Scientist: The target is a bacterial HicB family antitoxin from a type II toxin-antitoxin system: MKDTLAYKGFTGSVHFSADDKVFHGKLMDINDLVTFDGETVDELINAFHDATDDYLALCKEVGKEPAKAPKGSFNVRISPQLHGQAIRAARIQKITLNKLVQTALAHEVKRLTDAPAKRKKEKKMGECHS

The starting binder is a 116-residue nanobody: QVQLQESGGGLVQAGGSLRLSCAASGNVSSIILIGWYRQAPGKEREFVAGILNGDPNYADSVKGRFTISRDNAKNTVYLQMNSLKPEDTAVYYCAARLIGVKRHYWGQGTQVTVSS

Predicted structure:
């Protein structure tokens, strides 16, 4: 897992420069360089929020849609059998189908991102770049 | 610290064309937004066209009539204004925004007057 910050749908990278004794980062997933820094964690986080807010304000000013942030909704296709099972399970638990899916997705994402990084015992295809 | 120098304003008849230029100097590598704003008498300054993160953007009132372009070798931004209307009459200002600076840098402005 990389060290990153999140704010209003944007991701900020985090690095520490031991020589300069400063934290620094940049907004990810945009074309141009938008950077921020701070000598403390709180200063870095505030600088990230400020840089993000400034970019959003510039986008609004010129009528540009900002870099796409996830909206929190998307389409999926699942089997009819799973769909029926999910409906029934949600009813038994007295929650909405949307809540069931959200909880299940959150659990699986956490499981996948919390697992230690481990190279699989696979064929040597890791540097085929030609 | 960027300096902006506009040129190309003037008087033109409705339906005519005019090309504005803005030469940027100083810390030009840090520019995130460069473009044009205008202010008509008695009105607030408004965005016309600009390049934000390399993407040209236009106010609705000028889309299809104005084109912004940039010559990186000369650090110059151009506004080609076609099909001009009397409503386009204003002082046109070049503006730039630098990374990490929470204010725009402004040129001195150039008058564009469109007569009927």
């Amino acid at each position: 897992m990389k060290d990153t910050l999140a704010y209003k749908g944007f991701t900020g990278s985090v690095h520490f420069s031991a020589d300069d004794k400063v934290f620094h980062g940049k907004l990810m997933d945009i074309n141009d360089l938008v950077t921020f820094d701070g000598e403390t964690v709180d200063e870095l986080i505030n600088a990230f929020h400020d840089a993000t807010d400034d970019y959003l304000a510039l986008c609004k000013e010129v009528g540009k849609e900002p870099a796409k942030a996830p909206k929190g909704s998307f389409n999926v296709r699942i089997s009819p059998q799973l769909h029926g099972q999910a409906i029934r399970a949600a009813r038994i638990q007295k929650i909405t189908l949307n809540k069931l899916v959200q909880t299940a997705l959150a659990h699986e994402v956490k499981r996948l991102t919390d697992a230690p990084a481990k190279r699989k015992k696979e064929k040597k295809m890791g540097e085929c770049h030609s | 610290q960027v300096q902006l120098q506009e040129s190309g304003g003037g008087l033109v008849q409705a339906g005519g064309s005019l090309r504005l230029s803005c030469a940027a100097s100083g810390n030009v590598s840090s520019i995130i937004l460069i473009g044009w704003y205008r202010q008509a008498p008695g009105k607030e300054r408004e965005f016309v066209a600009g390049i934000l993160n390399g993407d040209p953007n236009y106010a609705d009132s000028v889309k299809g009539r104005f084109t912004i372009s940039r010559d990186n070798a000369k650090n110059t931004v151009y506004l080609q204004m076609n099909s001009l209307k009397p409503e386009d009459t204003a002082v046109y200002y070049c503006a730039a925004r630098l990374i990490g600076v929470k204010r725009h840098y402004w040129g001195q402005g150039t008058q564009v007057t469109v007569s009927s």

Where does it sit?

Colleague: Mainly against the target's helical stretch from Asp50 to Val62, plus loop residues Asp32, Leu33 and Lys64. All three of its binding loops, the CDRs, take part, along with framework residues. Numbering runs sequentially along each chain, without an antibody scheme. All structures and outcomes here are computed, not measured.

Scientist: What is your verdict on the binder's histidine 104 to lysine, in CDR3: help, hindrance or neither?

Colleague: Neither, by prediction, so histidine stays. Its hydrogen bond to target Glu61 becomes a salt bridge with lysine. Either seems an adequate partner for that carboxylate.

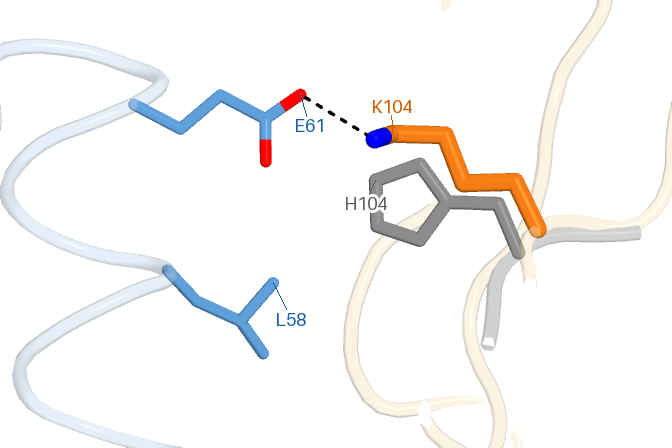
Histidine 104 to lysine near target Leu58 and Glu61, with the old side chain gray, the new one orange and target residues blue. In every panel, a dashed line is a polar contact in that particular model; only those that persist from model to model count as bonds in the text.

Scientist: True or false: isoleucine 32 to proline, in CDR1, would outperform the best design so far.

Colleague: False, it is predicted to underperform. Isoleucine only grazes target Val34, Tyr55 and Leu58, and the proline version cannot be placed reliably. Proline restricts the backbone and may distort the loop, though no contacts confirm that.

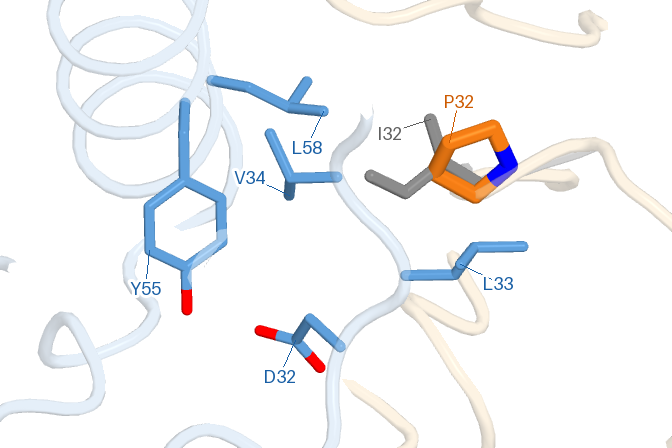
Isoleucine 32 to proline near target Val34, Tyr55 and Leu58.

Scientist: Claim: leucine 52 to proline, in CDR2, leaves binding about equal. True or false?

Colleague: False; predicted binding is far worse. Leucine nestles against target Leu58, Cys59, Val62 and Lys64, with a backbone hydrogen bond to Lys64. No trustworthy arrangement emerges for proline, which plausibly sacrifices both that packing and the backbone geometry.

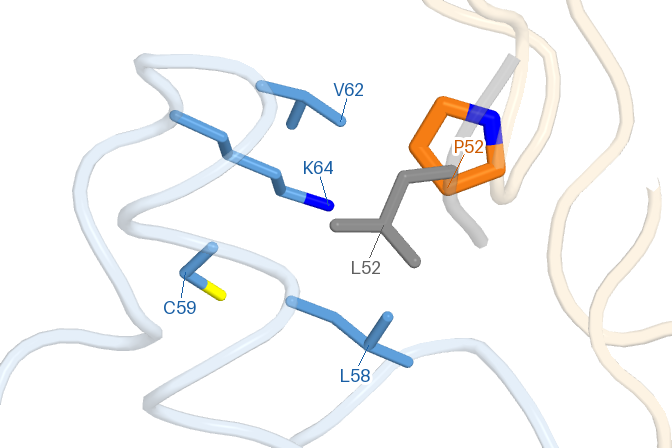
Leucine 52 to proline, overlaid on the earlier pose, with target Leu58, Cys59, Val62 and Lys64.

Scientist: Does histidine 104 to asparagine help, hinder or do neither?

Colleague: It hinders predicted binding. The hydrogen bond to target Glu61 goes, and asparagine finds no lasting partner. Binder Arg97 also switches its salt bridge from target Asp54 to Glu61. Since histidine and lysine both serve here, asparagine may simply be too short.

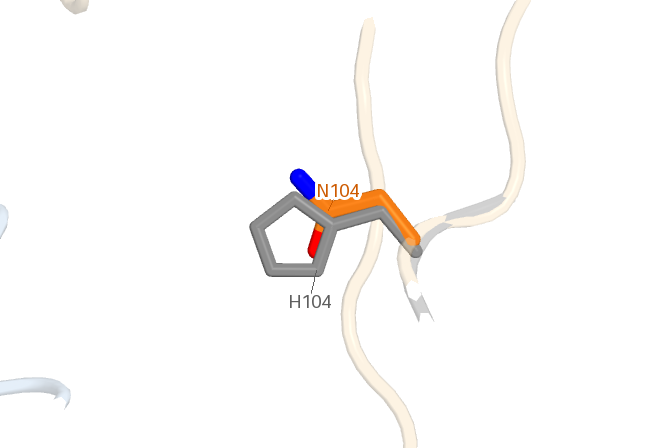
Histidine 104 to asparagine, with the old binder overlaid on the new pose.

Scientist: True or false: asparagine 57 to aspartate, in CDR2, would beat the best design so far.

Colleague: False, it is expected to bind worse. Asparagine rests on target Val62, while aspartate touches both Val62 and Lys64 without forming a salt bridge. A charge beside hydrophobic valine may cost more than the added contact returns.

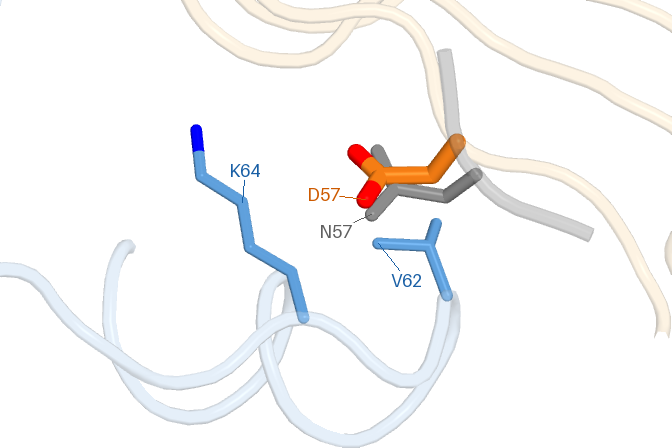
Asparagine 57 to aspartate beside target Val62 and Lys64.

Scientist: Claim: isoleucine 32 to lysine binds about as well as the best design so far.

Colleague: True, as modelled. Lysine replaces glancing contacts with a salt bridge to target Asp54 and packing against Leu58. The cost of taking charges out of water may cancel that gain. Isoleucine stays.

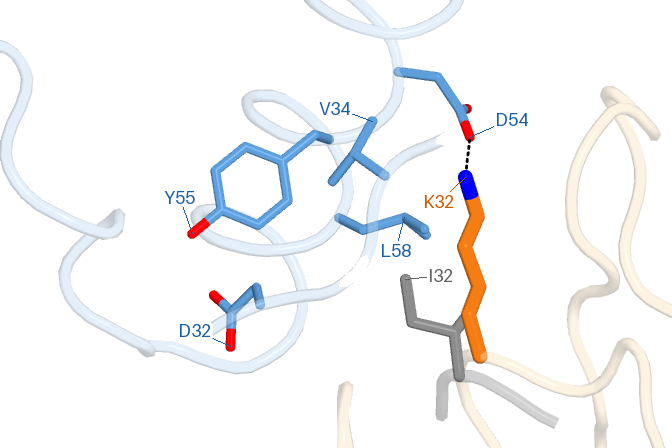
Isoleucine 32 to lysine near target Asp54, Tyr55 and Leu58.

Scientist: Your verdict on asparagine 53 to glutamine, in CDR2?

Colleague: Neither help nor hindrance, computationally. The longer amide trades packing on target Asp32 for a hydrogen bond to Asn31, apparently an even exchange. The starting sequence remains the best design so far.

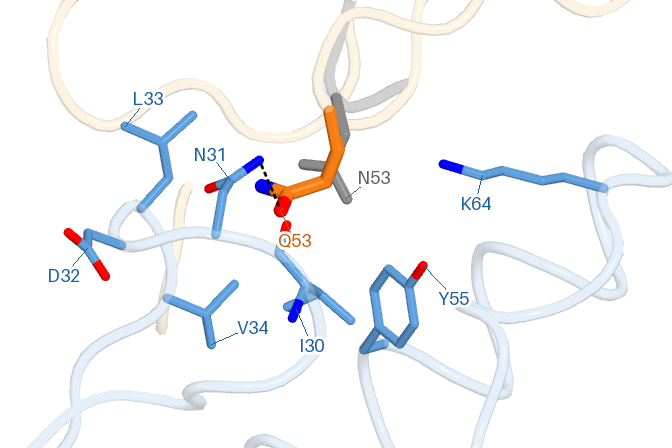
Asparagine 53 to glutamine near target Asn31 and Asp32.

Scientist: True or false: arginine 97 to histidine, in CDR3, would outperform it.

Colleague: True, it is predicted to bind better, and the mutation is carried forward. Arginine forms a salt bridge with target Asp54 and touches Leu58; histidine hydrogen bonds to Asp54 and packs against both. Its compact ring may fit the helix more closely. Changes elsewhere could contribute too: binder Asn53 gains a hydrogen bond to the backbone of target Asp32, and binder Asn57 reaches target Lys64.

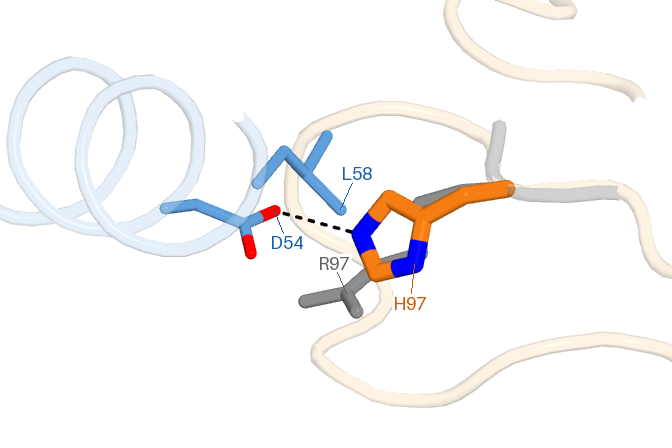
Arginine 97 to histidine beside target Asp54 and Leu58, with the old binder overlaid on the new pose.

Scientist: Claim: adding glycine 54 to serine, in CDR2, leaves binding about equal.

Colleague: True, the predictions are level, so glycine stays. It only brushes target Asp32, whereas serine hydrogen bonds to that residue through both backbone and side chain. Binder Asn57 loses contact with target Lys64, however, which may offset the gain.

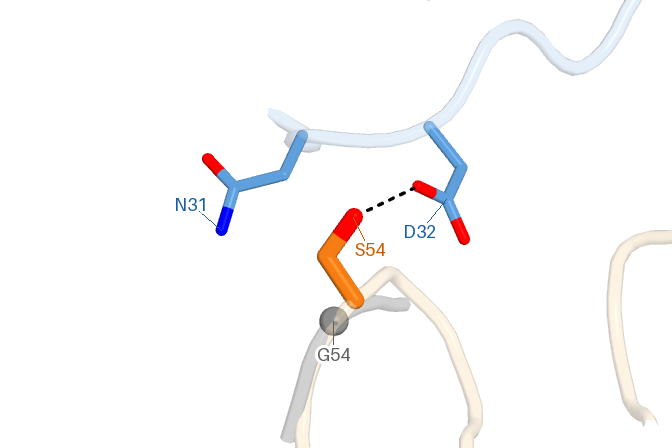
Glycine 54 to serine near target Asn31 and Asp32.

Scientist: Is isoleucine 99 to asparagine, in CDR3, a help, a hindrance or neither?

Colleague: A predicted help, and it is kept. Isoleucine lies against target Val34, Asp54 and Tyr55. Asparagine instead packs against Thr35, on a target strand, and hydrogen bonds to its backbone and side chain. The amide probably satisfies polar groups that a hydrocarbon cannot. Binder Ile32 also settles onto target Leu58.

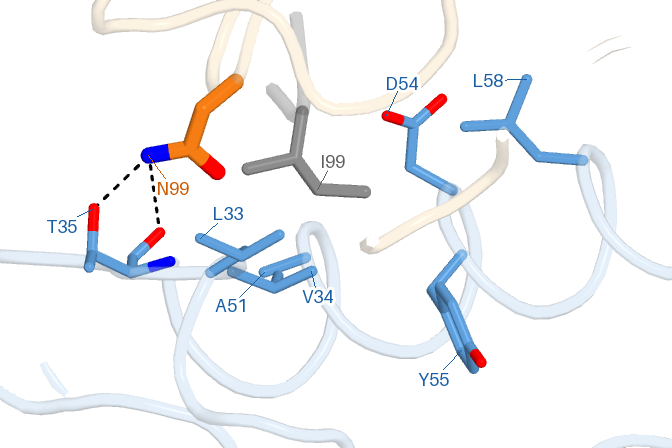
Isoleucine 99 to asparagine near target Val34, Thr35, Asp54 and Tyr55.

Scientist: True or false: asparagine 53 to threonine would outperform the best design so far.

Colleague: True, computed binding improves, and threonine is carried forward. By now asparagine rests on target Ile30. Threonine makes a backbone hydrogen bond to target Asn31 and packs against target Leu33 and Tyr55, although binder Leu52 loses its backbone hydrogen bond to target Lys64. A short, branched side chain with a methyl group may suit those hydrophobic neighbours better than an amide, though the glutamine trial uses an earlier design.

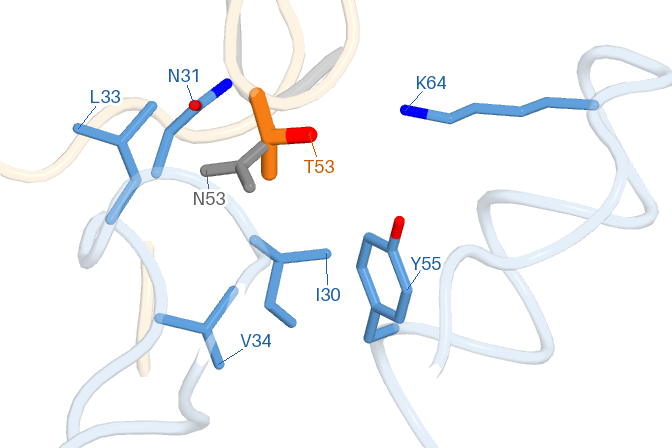
Asparagine 53 to threonine near target Ile30, Asn31, Leu33 and Tyr55.

Scientist: Claim: leucine 52 to glutamate binds about as well as the best design so far.

Colleague: False; it is predicted to bind far worse. Leucine now sits against target Tyr55, Leu58 and Cys59. Glutamate leaves that patch, forming a salt bridge with target Lys64 but pressing against the like charge of Asp32. Binder Thr53 also loses its packing on target Leu33 and Tyr55. Together with proline, this suggests the position needs leucine's hydrophobic bulk.

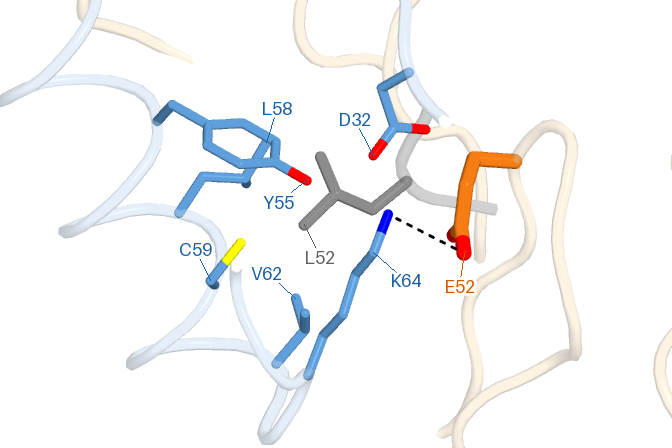
Leucine 52 to glutamate among target Asp32, Tyr55, Leu58, Cys59 and Lys64.

Scientist: What is your verdict on asparagine 57 to leucine?

Colleague: A large hindrance to modelled binding. Both residues touch target Val62 and Lys64, so the local contacts don't explain it. Elsewhere, binder Leu52 leaves target Tyr55, Leu58 and Cys59, and both it and binder Thr53 meet target Asp32. The bulkier side chain may displace CDR2.

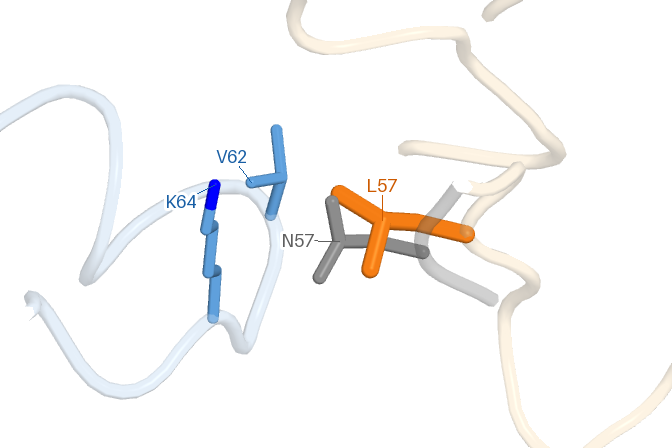
Asparagine 57 to leucine beside target Val62 and Lys64.

Scientist: True or false: aspartate 55 to tyrosine, in CDR2, would beat the best design so far.

Colleague: False, the two are predicted to tie, so aspartate stays. Its packing and salt bridge with target Lys64 give way to tyrosine lying against target Asn31. That salt bridge appears replaceable.

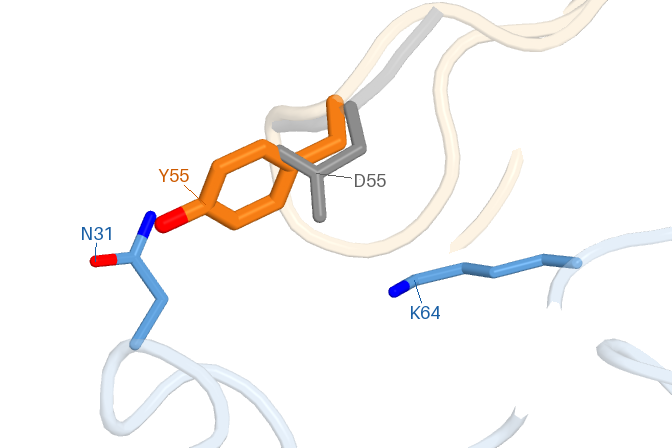
Aspartate 55 to tyrosine near target Asn31 and Lys64.

Scientist: Claim: asparagine 57 to serine leaves binding about equal.

Colleague: True, by prediction, and asparagine stays. Serine keeps the contact with target Val62 and drops Lys64. Given the aspartate and leucine trials, the position seems to prefer something small, polar and uncharged.

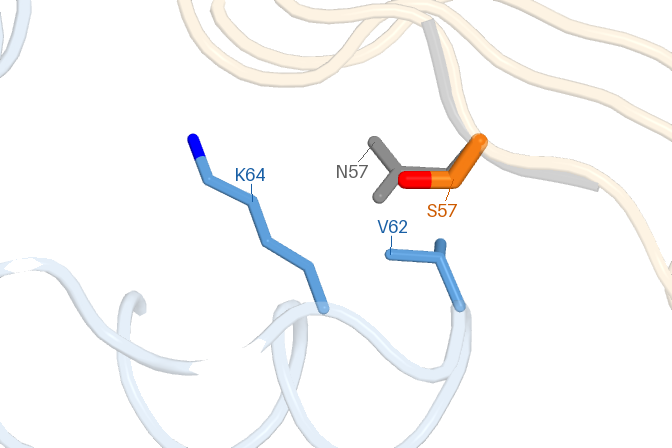
Asparagine 57 to serine beside target Val62 and Lys64.

Scientist: Which design is best overall?

Colleague: The one combining arginine 97 to histidine, isoleucine 99 to asparagine and asparagine 53 to threonine. It is predicted to bind far better than the start, with a confidently modelled interface: QVQLQESGGGLVQAGGSLRLSCAASGNVSSIILIGWYRQAPGKEREFVAGILTGDPNYADSVKGRFTISRDNAKNTVYLQMNSLKPEDTAVYYCAAHLNGVKRHYWGQGTQVTVSS

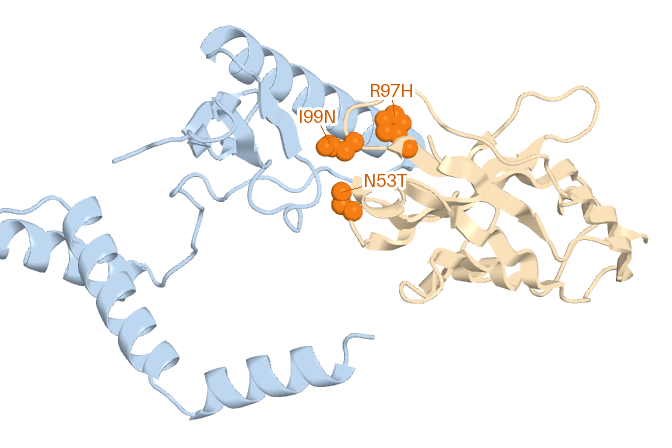
The final complex, with the target pale blue, the binder pale orange and the mutated side chains as orange spheres.

Scientist: So what does this target want from a binder?

Colleague: The predictions favor a hydrophobic centre with well-fitted polar contacts around it. Binder Leu52 covers target Tyr55, Leu58 and Cys59, with small, branched Thr53 packing beside it. Binder Ile32, Leu33 and Phe47 extend the cover around target Leu58 and Val62.

On the polar side, they favor histidine at binder position 97 for target Asp54, an amide at 99 for target Thr35, and a hydrogen bond donor at 104 long enough to reach target Glu61. Binder Tyr37 and Lys102 pair with target Glu61 and Asp50, respectively, though like binder Leu33 and Phe47 they are untested.

An extra salt bridge or hydrogen bond does not by itself ensure a predicted gain. In the binder, the predictions favor keeping position 57 small, polar and neutral, and avoiding proline at 32 or 52, negative charge at 52, and anything that pulls Leu52 off its hydrophobic patch.